# Minibinder design against a group 1 truncated hemoglobin

The target is a group 1 truncated hemoglobin from Alphaproteobacteria.

Target sequence: MAFIDDIGGKDCLKKVHTKLYDRLLSHPWLKDFFVGVERWVLEDQQTDFMFDLFGGDPKIYCGRMPMRGHQHLFIPEEVFMIRHQLLADSITQCGVSDAHKEHWLRYDLGMMRAIVKKSVDDCEGRYKTEKVLIVPKPD

Starting binder sequence: MEEHIRQLIAQAYRHYKRTGDYPELEFQIEQLRDDYADDPETGERLIAQLLAAADAGDPAAFYATLEQ

The predicted pose of the binder on its target:
Amino acid sequence: MAFIDDIGGKDCLKKVHTKLYDRLLSHPWLKDFFVGVERWVLEDQQTDFMFDLFGGDPKIYCGRMPMRGHQHLFIPEEVFMIRHQLLADSITQCGVSDAHKEHWLRYDLGMMRAIVKKSVDDCEGRYKTEKVLIVPKPD
Amino acid sequence: MEEHIRQLIAQAYRHYKRTGDYPELEFQIEQLRDDYADDPETGERLIAQLLAAADAGDPAAFYATLEQ
Repeated sequence: MAFIDDIGGKDCLKKVHTKLYDRLLSHPWLKDFFVGVERWVLEDQQTDFMFDLFGGDPKIYCGRMPMRGHQHLFIPEEVFMIRHQLLADSITQCGVSDAHKEHWLRYDLGMMRAIVKKSVDDCEGRYKTEKVLIVPKPD
Repeated sequence: MEEHIRQLIAQAYRHYKRTGDYPELEFQIEQLRDDYADDPETGERLIAQLLAAADAGDPAAFYATLEQ
């Protein structure tokens, strides 16, 4: 049985991602990574990506993979790990079991090396006019 | 191979077949080097086999290697 079935299907992904984006968009540092981006697009794209990744069928995600989808964002490891904890909290809030939460977080950590950059020089726009986004840590 | 590693590579492979984005696929495959740090001979073998299957356009070989 695929992991998507173990967690209760796409509806579980939607619930968790609603709570996740509530947290992300209210976080004093992370909120500014999302300026100018439609929330419903972020939730839909992440839900479809994770549906396919968790073994859902038929496959529905046709967007960018994590490396190219985040190439314009300067995301240091500290920011990723904050987001990772907010995901963990969102999973717990939705009543997902500790065993399923741990498994979900392994998938999430598996994307870290594609998303985290050590230098702004490793970033570039996804298209000619897109600027690299840098969000300084708030005080 | 652990399931989350297999599924990430499989998703990158589907993306590659649809778009031709070899660098994203190669990146995901080469992360096996880190994932198999305790068994580097196996890690390097899996990387070589997956890249060879992708280069040959052989999905059956690619997926068979993922199931190891």

Nothing here is measured in a lab: every structure and every outcome is a computed prediction.

## 1. H15N

With H15N in the binder's first helix, predicted affinity is far lower than for the starting design, which remains the baseline. His15 rests against target Met65, whereas the variant cannot be placed reliably on the target. The smaller asparagine may supply too little packing in this sequence context.

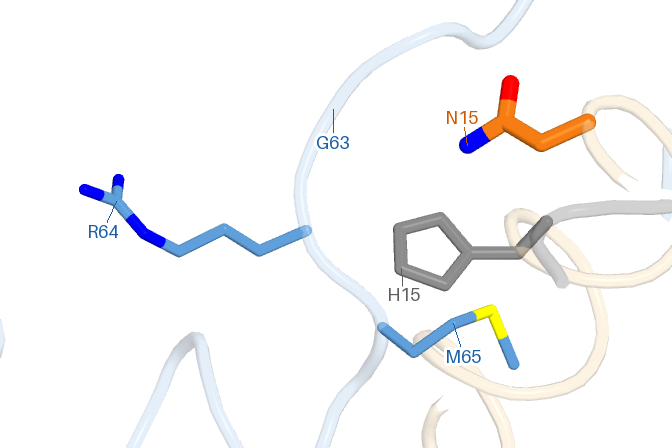
H15N overlaid on the baseline pose near target Gly63, Arg64 and Met65, with the old side chain gray, the new one orange and target residues blue. Throughout, dashed lines are the polar contacts of just the one model drawn; a bond that most other predictions lack is treated as absent in the text.

## 2. Q7N

Q7N, also in helix 1, is computed to be strongly unfavorable. Gln7 lies against target Tyr107. Asparagine keeps the amide but is one carbon shorter, so it may fall short of the ring, although no trustworthy pose is available to check this.

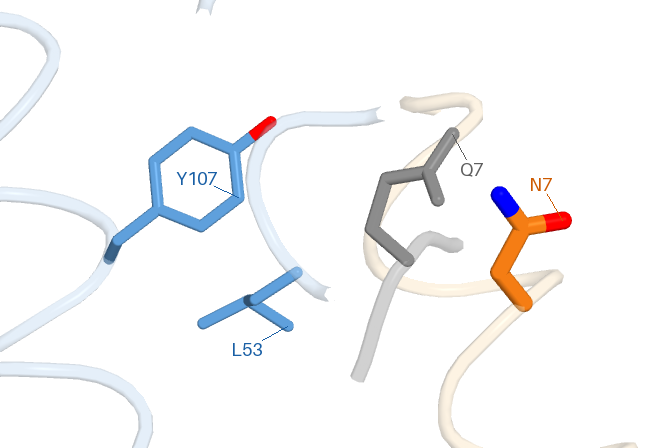
Q7N overlaid on the baseline pose, beside target Leu53 and Tyr107.

## 3. Q11L and Q28E

Pairing Q11L in helix 1 with Q28E in helix 2 gives higher predicted affinity, and both enter the baseline. Gln11 hydrogen-bonds to the backbone of target Phe49 and Leu53. Leucine gives up those bonds but still nestles among target Phe49, Asp52, Leu53 and Met65, a largely hydrophobic patch that plausibly suits it. Binder residue 28 only grazes target Ala114 before and after, but neither replacement is tested alone.

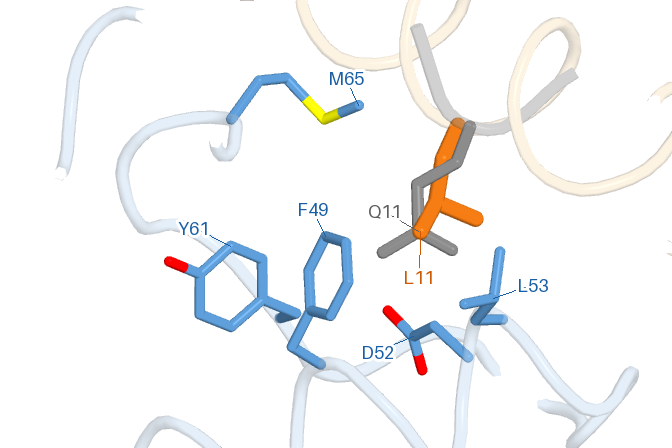
Q11L among target Phe49, Asp52, Leu53, Tyr61 and Met65.

## 4. H15E and Q31Y

H15E with Q31Y makes predicted affinity much lower. In the baseline, His15 touches target Met65, and Gln31 in helix 2 hydrogen-bonds to target Arg113. A charge beside methionine or a bulky ring beside arginine could be responsible, but the modelled complex is too uncertain to tell.

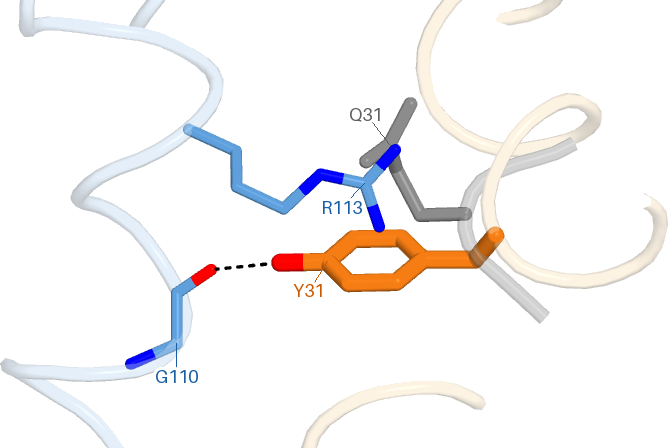
Q31Y with target Gly110 and Arg113.

## 5. D21W and D35W

D21W in the loop after helix 1, together with D35W in helix 2, is computed to be highly unfavorable. Asp21 and Asp35 form salt bridges with target Arg68 and Arg113, respectively. Tryptophan cannot replace either charge, which may be why no convincing binding arrangement emerges.

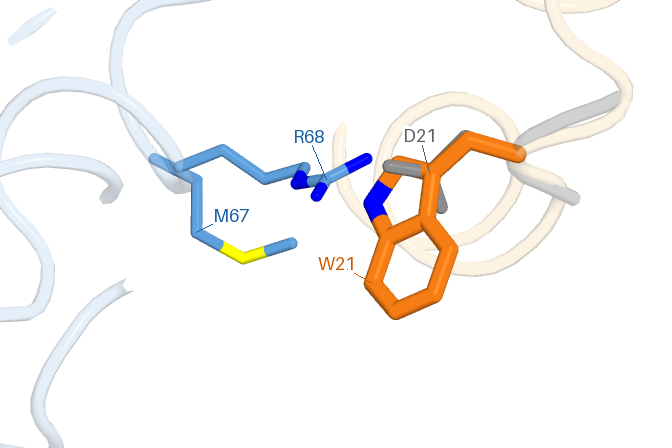
D21W near target Met67 and Arg68.

## 6. R14K

Predicted affinity is far lower after R14K in helix 1. Arg14 lies against target Lys59 despite their like charges. Lysine is also positive, yet the variant has no dependable pose, suggesting that arginine's reach or flat guanidinium group matters here.

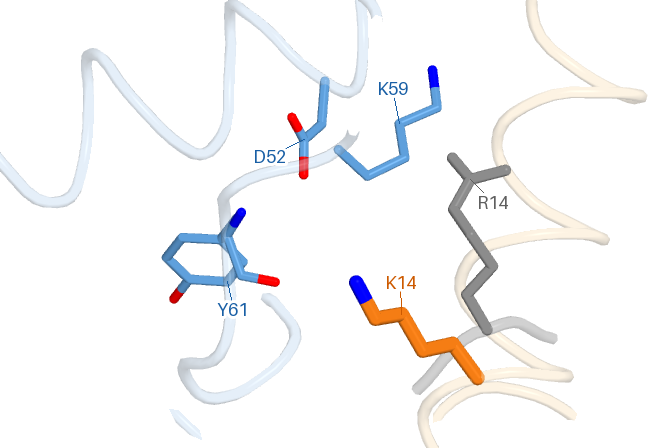
R14K overlaid on the baseline pose, near target Asp52, Lys59 and Tyr61.

## 7. H15N and P23E

Combining H15N with P23E in helix 2 is computed to be favorable, and both are carried forward. Pro23 scarcely reaches the target, while Glu23 forms a salt bridge with target Arg68. Asn15 retains the contact with target Met65. Elsewhere, binder Ala12 also meets Met65 and binder Arg18 hydrogen-bonds to the target's Gly63 backbone, though binder Gln7 loses touch with target Tyr107.

H15N alone is strongly unfavorable in design 1, so its effect appears to depend on context. The new salt bridge, the replacements from design 3, or both may make it tolerable.

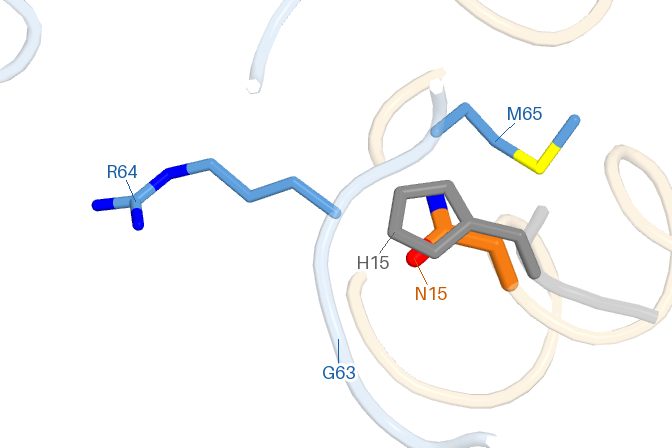
H15N beside target Gly63, Arg64 and Met65.

## 8. H4F

H4F, early in helix 1, leaves predicted affinity about the same and is not kept. His4 touches target Tyr107, and phenylalanine extends that contact to target Leu53 and Gly110. Salt bridges appear elsewhere, while binder Phe27 loses contact with target Arg113, so gains and losses may cancel.

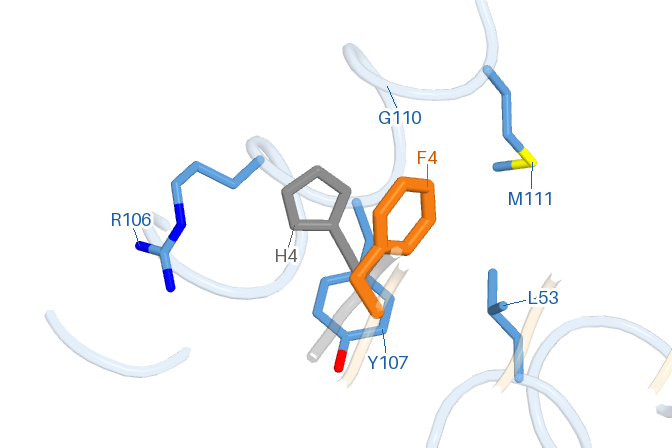
H4F with target Leu53, Arg106, Tyr107, Gly110 and Met111.

## 9. P59D

With P59D in helix 4, predicted affinity is higher, and this design becomes the baseline. Neither proline nor aspartate makes lasting contact with the target. Elsewhere, binder Asp21 and Glu24 gain salt bridges to target Arg64, and binder Gln31 gains a hydrogen bond to target Arg113. Extra negative charge may suit this arginine-rich site, but no direct contact explains the result.

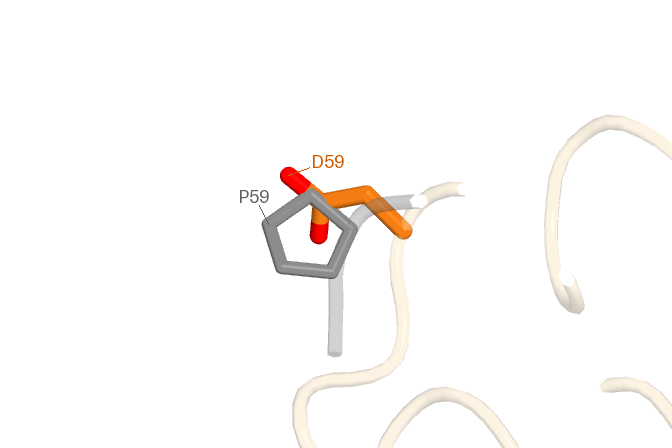
P59D, with no target residue close enough to be drawn.

## 10. E3D and N15Q

The helix 1 replacements E3D and N15Q are computed to be roughly neutral, so the baseline stands. Glu3 only brushes target Tyr107, whereas Asp3 hydrogen-bonds to it. Gln15 stays against target Met65 and adds a hydrogen bond to the target's Gly63 backbone. These bonds may merely repay the cost of displacing water.

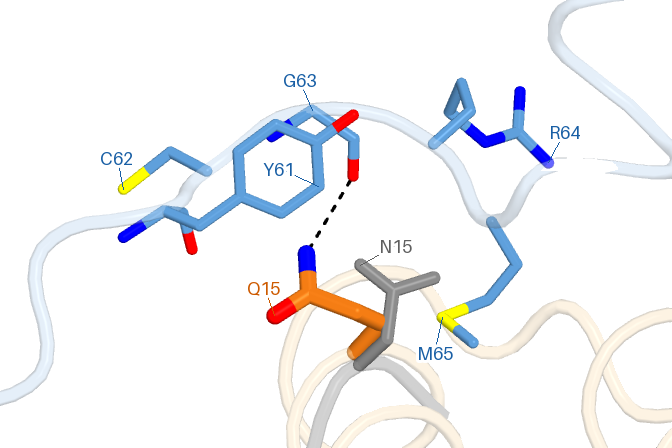
N15Q alongside target Tyr61, Cys62, Gly63, Arg64 and Met65.

## 11. E24F and F27Y

E24F and F27Y, both in helix 2, give much lower predicted affinity. Glu24 forms a salt bridge with target Arg64 and a hydrogen bond to the target's Met65 backbone. Phe24 makes neither, although it touches target Met65 and Met67. Tyr27 keeps the ring's contacts with target Met67 and Ala114 and hydrogen-bonds to the target's Arg113 backbone. Losing the acid is a plausible cause, but the added hydroxyl could also contribute.

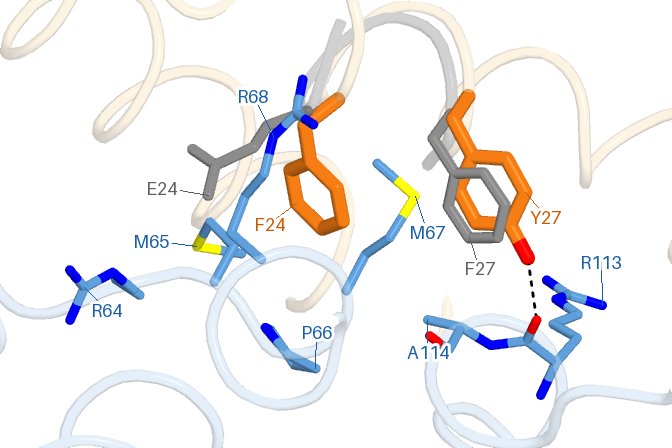
E24F and F27Y with target Arg64 through Arg68, Arg113 and Ala114.

## 12. L11F and Q31N

Predicted affinity hardly changes with L11F and Q31N, and neither is adopted. Phe11 keeps leucine's contacts and also reaches target Tyr61. Asn31 still touches target Arg113, now hydrogen-bonding through its own backbone. The binder's salt bridges to target Arg64 disappear, so they may be dispensable or offset by the larger ring's packing.

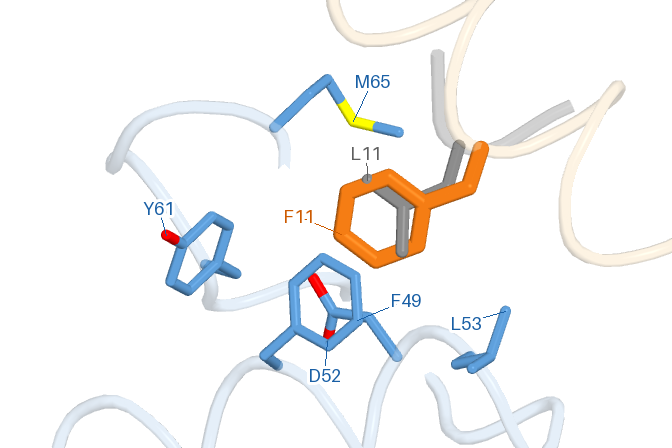
L11F among target Phe49, Asp52, Leu53, Tyr61 and Met65.

## 13. A12M and F27I

A12M in helix 1 plus F27I is computed to be unfavorable. Met12 touches target Met65 just as alanine does. Phe27 spans target Met67, Arg113 and Ala114, but Ile27 reaches only Met67, and the binder's nearby acids rearrange their contacts. The lost aromatic surface may explain the decline, though the two replacements are not separated.

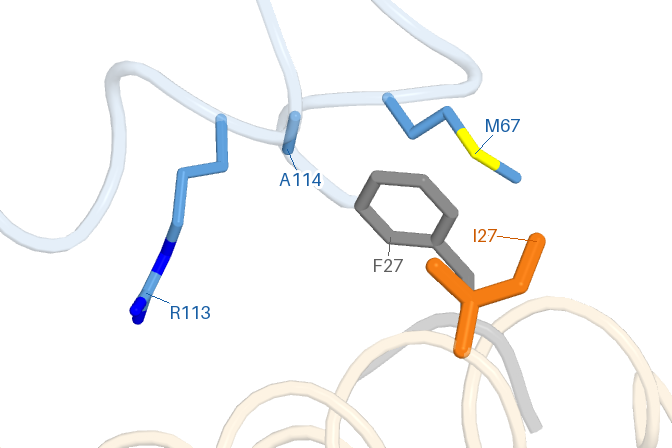
F27I with target Met67, Arg113 and Ala114.

## 14. Q31M

Q31M is computed to be about neutral, leaving the baseline as it is. Like glutamine, methionine lies along target Arg113, and its backbone supplies a hydrogen bond. A side-chain amide therefore seems unnecessary at this position.

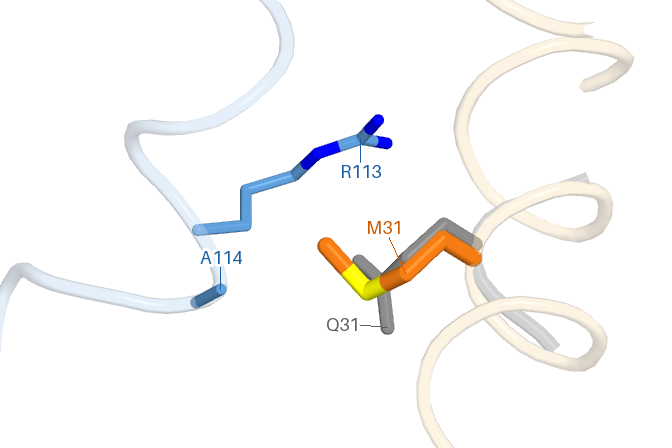
Q31M next to target Arg113 and Ala114.

## 15. Q7H and L11R

With Q7H and L11R, predicted affinity is far lower. His7 exchanges glutamine's packing against target Leu53 and Tyr107 for hydrogen bonds. Arg11 gains a salt bridge to target Asp52 and a hydrogen bond to the target's Tyr61 backbone, but loses leucine's contact with Leu53. Binder Asn15 also parts from target Met65. The new polar bonds probably cannot make up for lost packing and a charge in a hydrophobic patch.

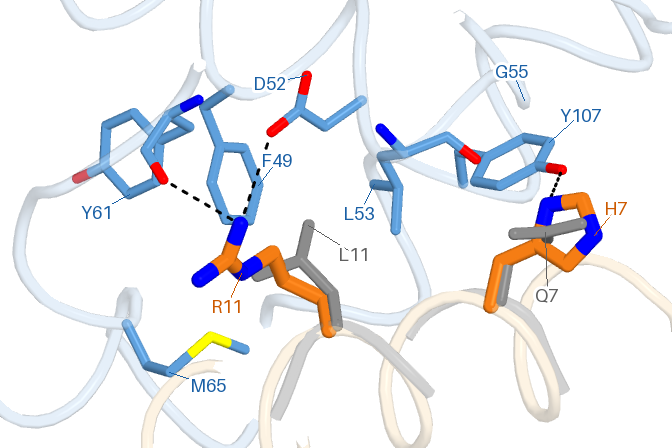
L11R and Q7H with target Phe49, Asp52, Leu53, Gly55, Tyr61, Met65 and Tyr107.

## 16. L11V and D21Q

The combination of L11V and D21Q is computed to be unfavorable. Val11 touches the same target residues as leucine. Asp21 pairs with target Arg64 and Arg68, whereas Gln21 holds no stable contact. The missing charge is a likely cause, although the shorter valine may also fit less snugly.

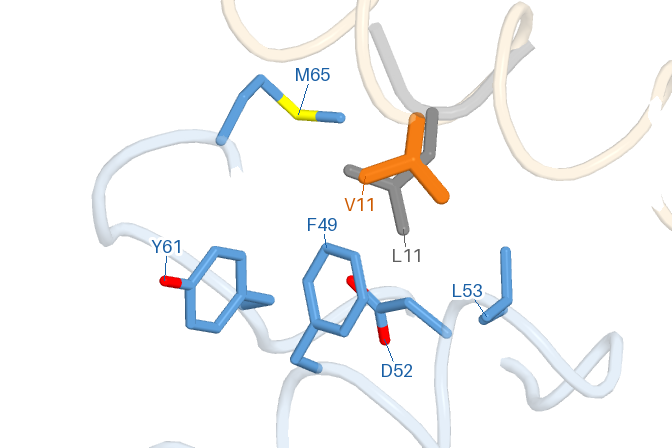
L11V among target Phe49, Asp52, Leu53, Tyr61 and Met65.

## The resulting binder

Design 9 is the best overall, carrying Q11L, H15N, P23E, Q28E and P59D. Its predicted affinity is far higher than the starting design's, and its interface is modelled with confidence.

Final binder sequence: MEEHIRQLIALAYRNYKRTGDYEELEFEIEQLRDDYADDPETGERLIAQLLAAADAGDDAAFYATLEQ

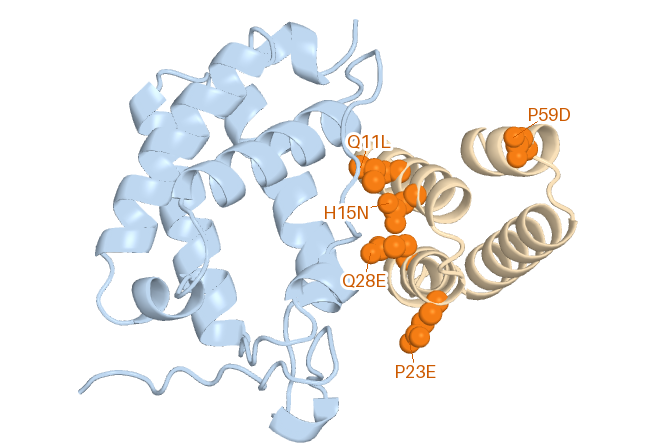
The whole final complex, with the target pale blue, the binder pale orange and side chains that differ from the start as orange spheres.

## What this target wants from a binder

The predictions favor two hydrophobic anchors on the binder. Position 11 takes leucine or phenylalanine against target Phe49, Leu53 and Met65, and Phe27 covers target Met67, Arg113 and Ala114. Around them, the predictions favor acids: Asp21, Glu23 and Glu24 face target Arg64 and Arg68, while Asp34 and Asp35 face target Arg113. Binder Asp59 is favorable too, apparently indirectly.

In helix 1, the predictions favor keeping Gln7 and Arg14, where even conservative replacements are costly. Position 15 accepts a neutral amide against target Met65 in the later baselines, and positions 4 and 31 tolerate phenylalanine and methionine, respectively, without gain.

Designs that remove the acids at 21, 24 or 35, put a charge at 11 or 15, or lose the ring at 27 all have lower predicted affinity. These changes are best avoided, though each is tested only alongside a second replacement.